# Single edits to a nanobody directed at SphR

The target was the alkaline phosphatase synthesis transcriptional regulatory protein SphR from Bacillota, or possibly one domain of it: MVEDSFNYPVLKHGKLVIDLKCRRVTIDDKKIDLSTREFNLLYFLVKHPGWVFTYDELYRFVWGEEPVNCKNSVMCCISQVRKKIELNSRYPKYIHTVRDIGYKFELLPGE

The starting binder was a nanobody (VHH) of 120 residues: QVQLVESGGGVVQPGRSLRLSCAASGFKSDSFPKGWYRQAPGKQRELVAMIASNGSYPNYADSVKGRFTISRDNSKNTMYLQMNSLKPEDTAVYYCAKPETYGQPFRIYWGQGTQVTVSS

This is the structural model for those sequences.
Amino acid sequence: MVEDSFNYPVLKHGKLVIDLKCRRVTIDDKKIDLSTREFNLLYFLVKHPGWVFTYDELYRFVWGEEPVNCKNSVMCCISQVRKKIELNSRYPKYIHTVRDIGYKFELLPGE
Amino acid sequence: QVQLVESGGGVVQPGRSLRLSCAASGFKSDSFPKGWYRQAPGKQRELVAMIASNGSYPNYADSVKGRFTISRDNSKNTMYLQMNSLKPEDTAVYYCAKPETYGQPFRIYWGQGTQVTVSS
């Protein structure tokens, strides 16, 4: 198994910056206050740009538990993250809904 | 032990096909390999194709749409990339990848890579 040599703690996508070591999220250099769960969910999605994850996968990977009636928990957490990082119509879309499946992170060209 | 092993790379002429395989071991079944990336010399690693764990919703880079097909065989814990109509710009090392199931820093597990060279 080759270790991920690109697993440095800072992720940057346009104006979004996530520092795992400090558990810090900024957009356009402004700090975004996230709960522990919200940070973990955001970091997981941003770590896998373009990947579609089902509700069950997000729950299993981020909550660390077997998914039982988990859709509302995932949707609620995503909603809270979106409110905090996509609050302005002029910001690029980060988290995209894949209808009836789950979510993906993808920063569209032009950001 | 978590392992991802790519195979099926080689040297081919433009217009030919190759089929890459990624065999996964040491993972739970819900952690199957989920994507193919490639890295050409001097360029950043880029996503080529990904597929959800249930085998649905394949997603492709624009440069390979219509030519490449991703698929899975869950009974063998194996993911495939069928590459048709290969072009010189497809020359790269191809990596399979999957997310870490749980536990920060949510690492990406990578295979060792398999070289694909398209030249006349």

The site combined a target loop bearing H48, W51, V52 and F53 with helical surfaces bearing N40, Y43, F44, K47, E57, R60 and F61. In the starting model, the binder's K34, Y37, M50 and P99 gathered around target W51. Of the three complementarity-determining regions (CDRs), CDR1 formed salt bridges with target E57 and R60, CDR2 reached target E57 and I101, and CDR3 lay against target Y43, F44 and F61.

Residues were numbered sequentially along each chain, without an antibody scheme. Each mutant was made from, and compared with, the best design at that point, termed the current lead. All structures, and all judgements of whether an edit strengthened, weakened or preserved binding, were computed rather than measured.

## R to E at position 107

Predicted binding remained comparable after R to E at position 107. This CDR3 arginine had only grazed target K47 and H48, whereas the glutamate formed a salt bridge with K47. The binder also shifted, bringing its P33 against target W51, E57 and F61. Although the charges were now complementary, the new contacts yielded no clear advantage, and the starting design remained the current lead.

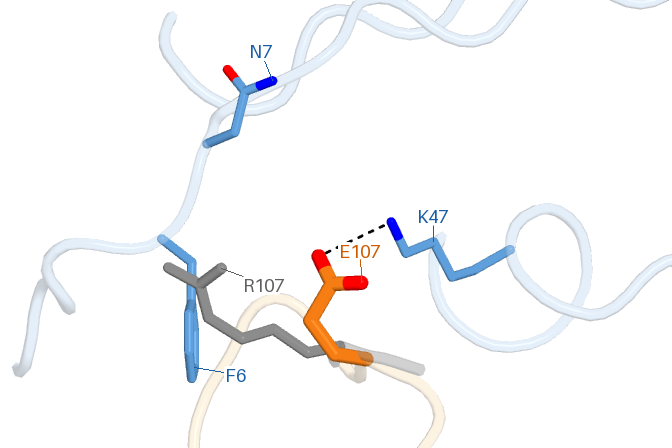
R to E at position 107, with the old side chain in gray, the new one in orange and target F6, N7 and K47 in blue. The close-ups each come from a single predicted structure, whose polar contacts are dashed; only those that persist from model to model count as bonds in the text.

## Y to R at position 57

After Y to R at position 57, binding was tentatively predicted to be reduced. The CDR2 tyrosine had rested against target I101, and the mutant could not be placed reliably on the target. A flexible, charged side chain was probably a poor partner for that nonpolar residue. The edit was dropped.

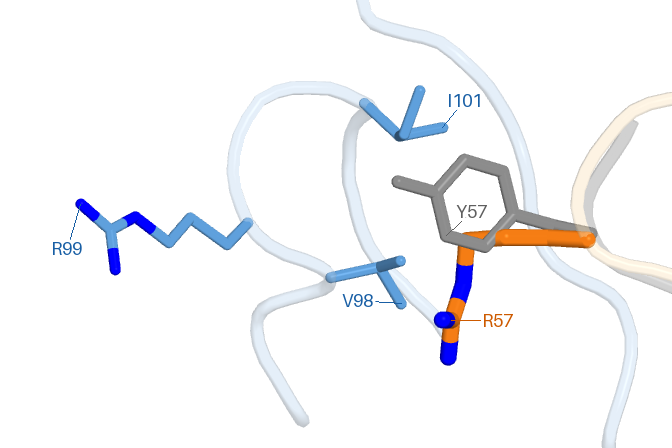
Y to R at position 57, laid onto the earlier design's pose beside target V98, R99 and I101.

## Y to I at position 57

In terms of predicted binding, Y to I at position 57 made the binder inferior to the current lead. No dependable pose emerged to show whether the contact with target I101 survived. Because isoleucine is nonpolar, the result suggested that hydrophobicity alone could not replace the reach and flat face of the ring. Tyrosine was retained.

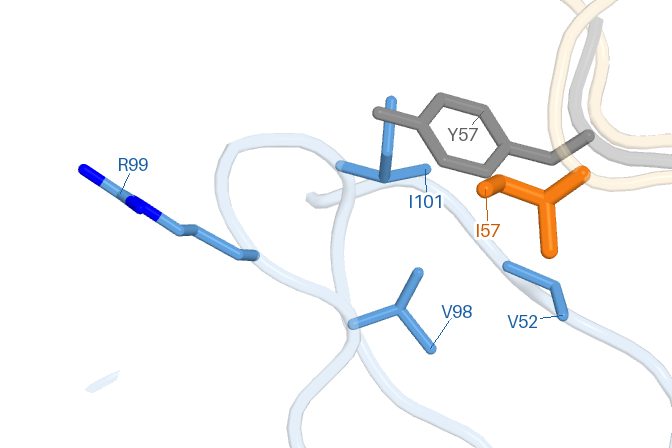
Y to I at position 57, with target V52, V98, R99 and I101.

## Y to Q at position 57

With Y to Q at position 57, the binder was expected to bind less tightly, and the edit was discarded. Its placement was again uncertain. Glutamine can form hydrogen bonds but offers little surface to pack against target I101. With charged, aliphatic and polar replacements all falling short, the aromatic ring seemed the likeliest requirement.

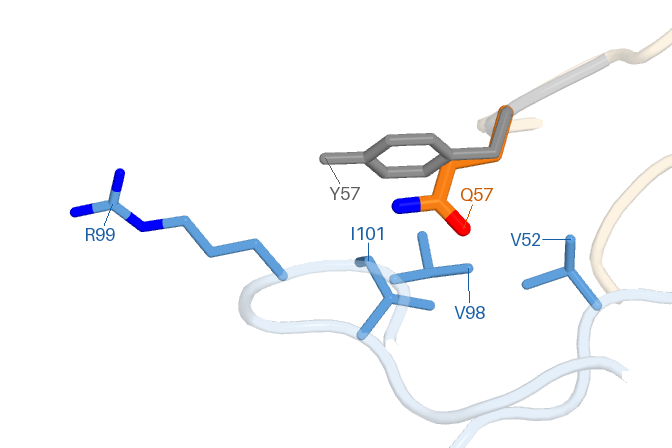
Y to Q at position 57, superimposed on the earlier design's pose near target V52, V98, R99 and I101.

## A to F at position 52

Following A to F at position 52, the binder was predicted to bind more weakly. The CDR2 alanine had made no persistent contact with the target, and the mutant had no well-defined pose. A phenyl ring may have been too large to fit between binder M50 and S53, both of which engaged the target. Alanine stayed in the current lead.

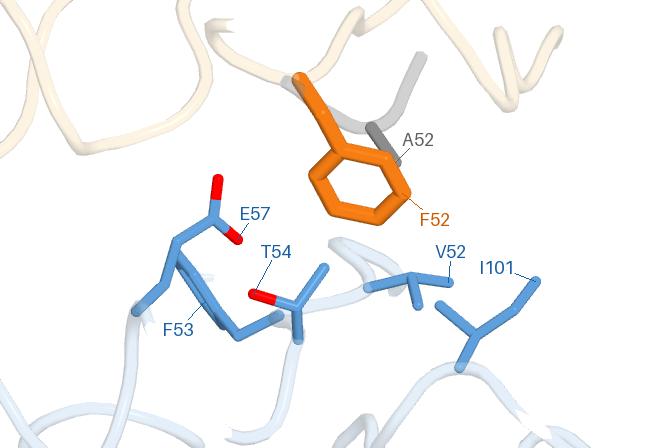
A to F at position 52, with target V52, F53, T54, E57 and I101.

## G to N at position 35

Modelled binding deteriorated after G to N at position 35. The CDR1 glycine had been in marginal contact with target W51, while the mutant gave no trustworthy arrangement of the complex. Adding a side chain here plausibly crowded the space occupied by the tryptophan, or disturbed the binder's own backbone. Glycine was kept.

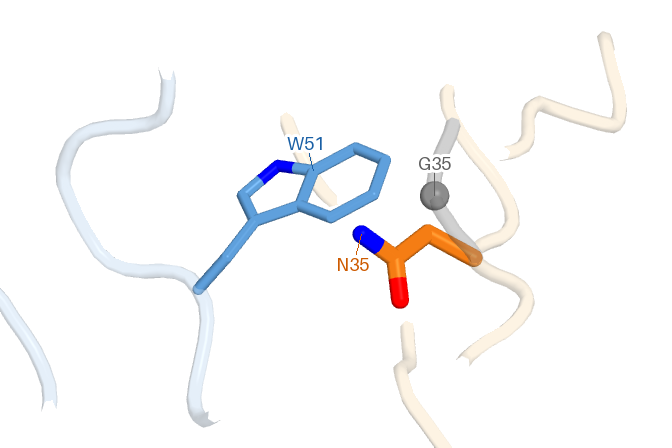
G to N at position 35, beside target W51.

## R to D at position 107

Binding after R to D at position 107 was tentatively predicted to be improved, and this mutant became the current lead. A salt bridge with target K47 replaced the arginine's faint contacts with K47 and H48. The pose shifted, so that binder F32 lay against target F61 and binder P33 against target W51 and F53.

Charge reversal could not be the whole explanation, since glutamate had formed the same bridge without a clear gain. The shorter aspartate may have held the binder in a slightly more favorable position.

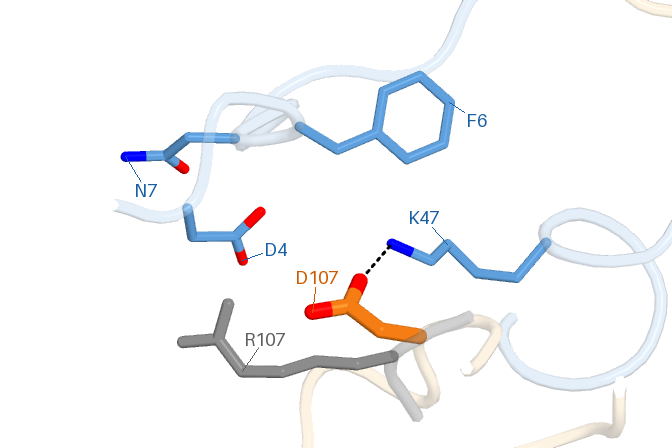
R to D at position 107, with target D4, F6, N7 and K47.

## F to L at position 106

F to L at position 106 left the binder far inferior to the current lead in computed binding. The CDR3 phenylalanine had nestled against target N40, Y43, F44 and K47, and no reliable pose was found with leucine. The smaller, nonplanar side chain presumably could not cover this partly aromatic helical surface. The edit was rejected.

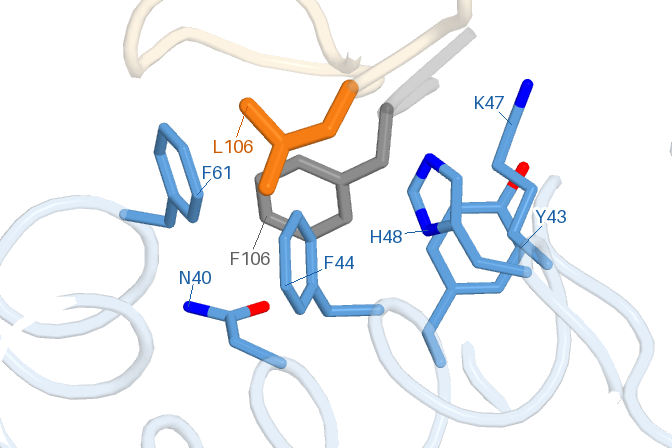
F to L at position 106, among target N40, Y43, F44, K47, H48 and F61.

## E to Y at position 100

With E to Y at position 100, looser binding was expected. The CDR3 glutamate had only brushed target F61, and the tyrosine found no consistent partner. Binder A97 gained contact with target W51, but binder P33, N59 and P99 lost their packing against target F61, V52 and H48, respectively. The cost therefore appeared to be indirect, and glutamate was retained.

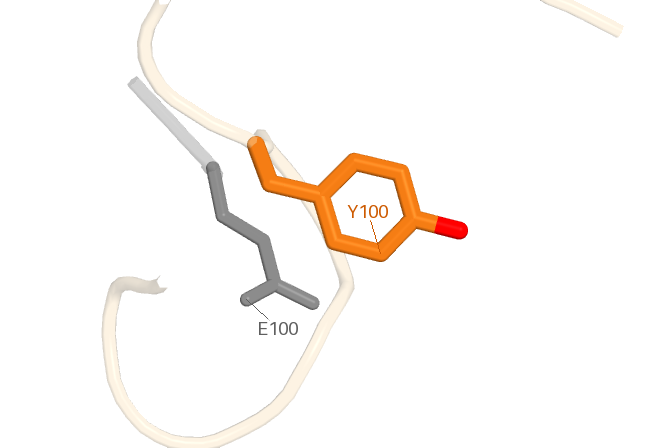
E to Y at position 100, with no target residue near enough to be drawn.

## K to M at position 34

Following K to M at position 34, the binder was predicted to bind more strongly, and the edit was carried forward alongside D107. This CDR1 lysine had formed a salt bridge with target E57 in the starting design, but in the current lead it merely skimmed target W51. Methionine did the same, so the contacts did not explain the gain. One possibility was that removing a now unpaired charge made this region cheaper to bury beside the tryptophan.

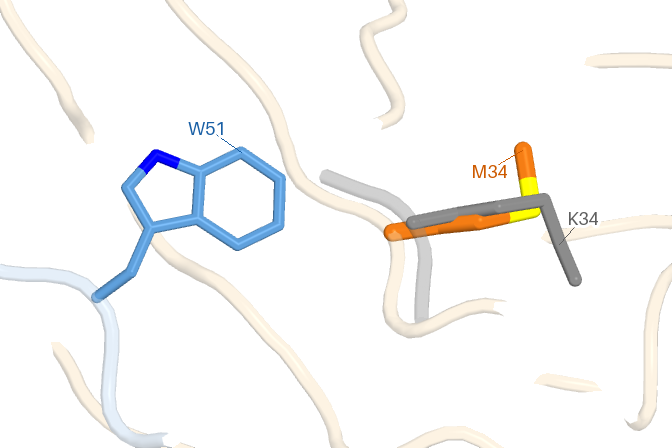
K to M at position 34, beside target W51.

## M to W at position 50

Predicted binding deteriorated sharply after M to W at position 50. Both side chains at this CDR2 position lay against target W51 and V52. However, the hydrogen bond from binder framework residue Y37 to target W51 disappeared, as did the backbone hydrogen bond between binder P105 and target K47. The rigid, bulky indole seemed to preserve local packing at the expense of the wider fit. Methionine was kept.

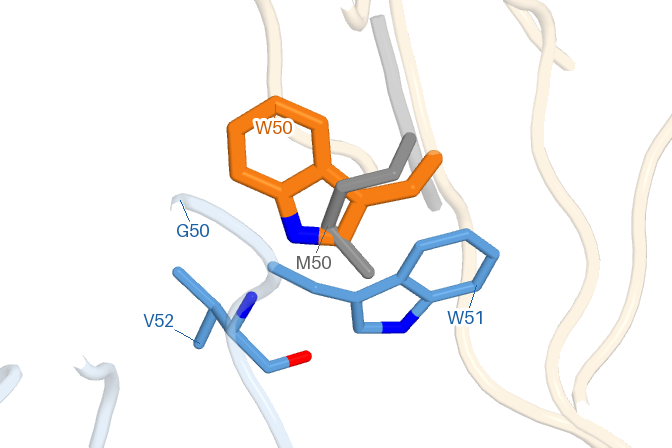
M to W at position 50, with target G50, W51 and V52.

## P to W at position 99

After P to W at position 99, the tentative prediction was greatly reduced binding. The CDR3 proline had sat against target W51 and F53, and the mutant could not be positioned with confidence. Tryptophan probably overfilled the space beside these rings, and it also removed proline's restraint on the loop backbone. The edit was not adopted.

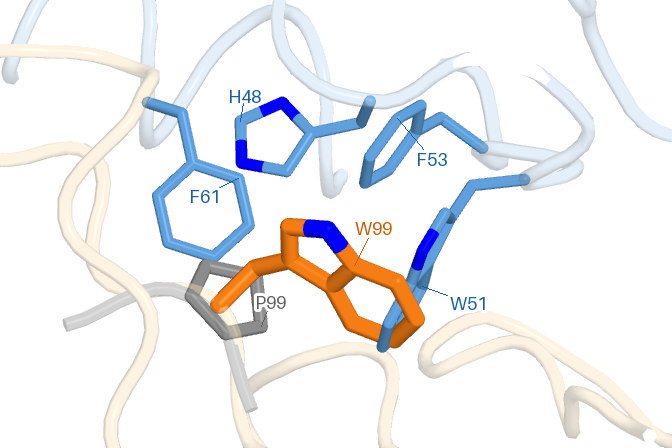
P to W at position 99, laid onto the earlier design's pose with target H48, W51, F53 and F61.

## F to W at position 106

In modelled binding, F to W at position 106 put the binder on par with the current lead. Tryptophan preserved the packing against target Y43 and F44 and the backbone hydrogen bond to target H48, while exchanging contact with target K47 for N40. Together with the leucine mutant, this suggested that the patch needed an aromatic ring but gained nothing from a larger one. Phenylalanine remained.

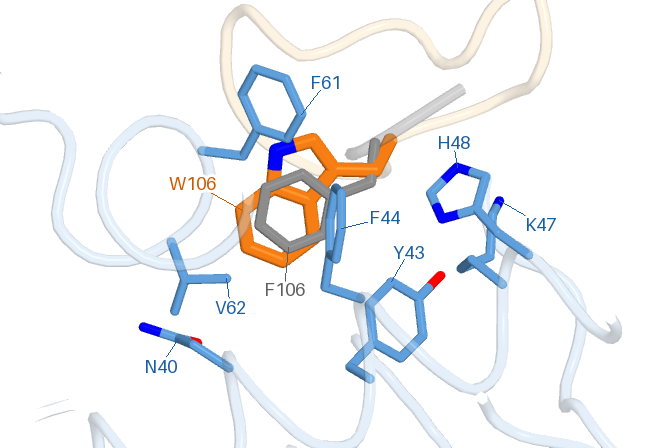
F to W at position 106, among target N40, Y43, F44, K47, H48, F61 and V62.

## A to T at position 52

With A to T at position 52, the binder was expected to bind more tightly, and T52 joined M34 and D107 in the current lead. Alanine had by then been in light contact with target T54 and E57, whereas threonine packed against T54. Its small, branched side chain apparently filled a gap that was too narrow for the phenylalanine tried earlier.

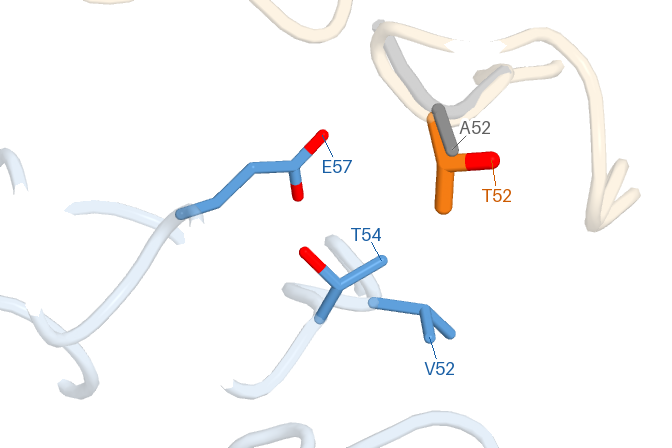
A to T at position 52, with target V52, T54 and E57.

## P to V at position 105

Following P to V at position 105, the binder was predicted to bind about as strongly as before. Either residue at this CDR3 position made a backbone hydrogen bond with target K47, which may explain why the side chain mattered little. Binder T101 gained contact with target F61, while binder Y102 withdrew from target R60 and F61. The current lead was unchanged.

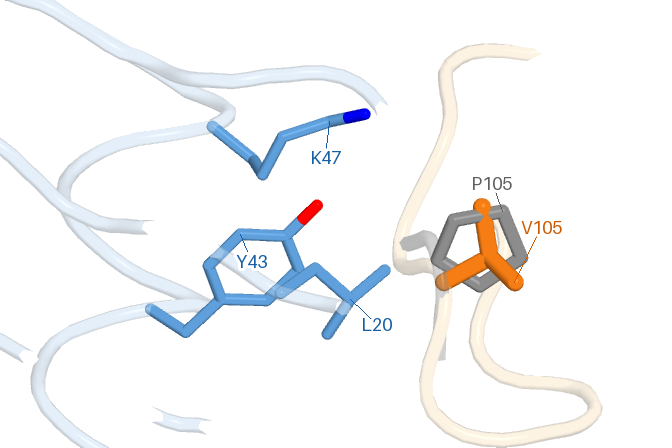
P to V at position 105, with target L20, Y43 and K47.

## P to I at position 33

Computed binding deteriorated greatly after P to I at position 33. The CDR1 proline had fitted against target W51, F53, E57 and F61, and isoleucine kept the aromatic partners but lost E57. Binder F32 also lost target F61, and binder Y102 lost target R60 and F61, although binder T101 gained F61. Binder D30 formed a salt bridge with target R60 but approached the like charge of target E66.

Proline's compact ring probably shaped CDR1 and seated its neighbors in a way isoleucine could not. It was retained.

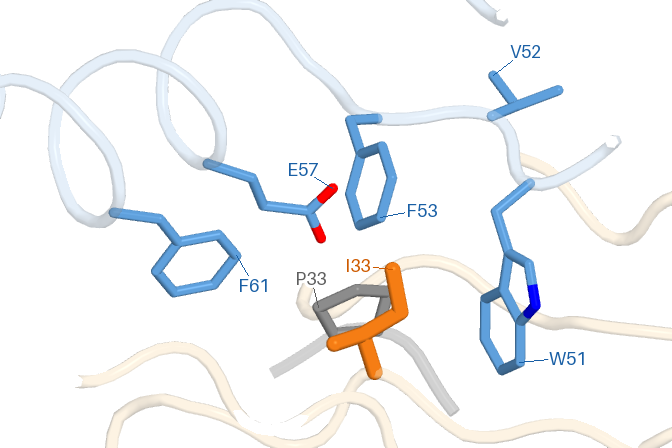
P to I at position 33, among target W51, V52, F53, E57 and F61.

## T to I at position 101

After T to I at position 101, binding was tentatively predicted to be unchanged. The CDR3 threonine had lacked a stable target contact. Isoleucine, being more hydrophobic, settled against target F61, but binder Y102 lost its contacts with target R60 and F61. The gain and loss may have cancelled, and the edit was not carried forward.

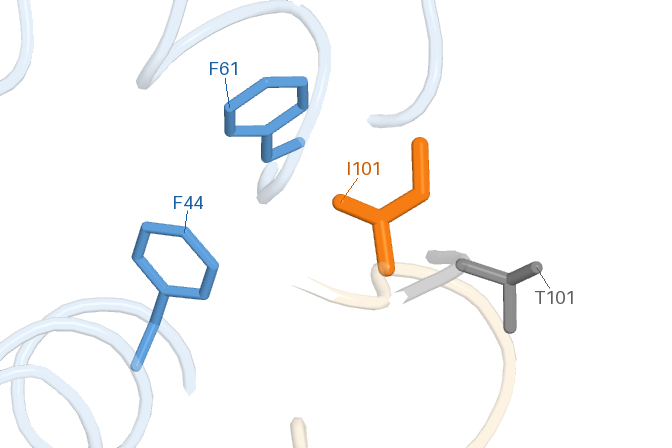
T to I at position 101, with target F44 and F61.

## Y to R at position 102

Y to R at position 102 left the binder roughly level with the current lead in predicted binding. The CDR3 tyrosine had lain against target R60 and F61, whereas arginine made no lasting contact. Binder T101 moved onto target F61, suggesting that the two adjacent positions could stand in for one another. Tyrosine was kept.

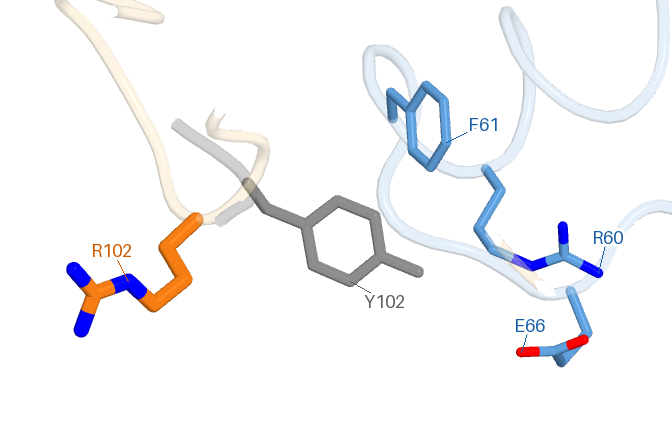
Y to R at position 102, with target R60, F61 and E66.

## The final design and the preferences of the site

The best design combined K to M at position 34, A to T at position 52 and R to D at position 107. It was predicted to bind far better than the starting binder, and its interface was modelled with confidence.

Its sequence was: QVQLVESGGGVVQPGRSLRLSCAASGFKSDSFPMGWYRQAPGKQRELVAMITSNGSYPNYADSVKGRFTISRDNSKNTMYLQMNSLKPEDTAVYYCAKPETYGQPFDIYWGQGTQVTVSS

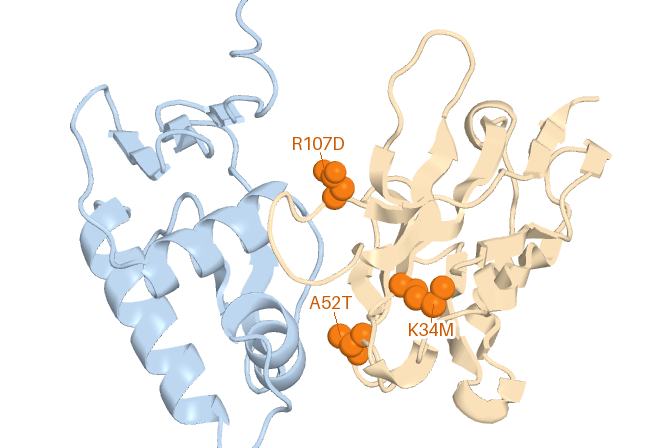
The whole final complex, with the target in pale blue, the binder in pale orange and the side chains that differ from the start as orange spheres.

The predictions favored a binder that fitted closely around target W51 and F53, using compact prolines at positions 33 and 99, glycine at 35, a flexible methionine at 50 and a hydrogen bond from Y37. They also favored aromatic side chains flanking this center: tyrosine at 57 against target V52, V98 and I101, and phenylalanine or tryptophan at 106 against target Y43 and F44.

Around these contacts, the preferred residues were aspartate at 107 opposite target K47, methionine rather than lysine at 34, and a modestly sized threonine at 52 against target T54. Binder positions 101, 102 and 105 tolerated the replacements tried. The predictions argued against adding bulk at 35, 50 or 99, placing a large ring at 52 or 100, exchanging the proline at 33 for isoleucine, and removing the aromatic ring at 57 or 106.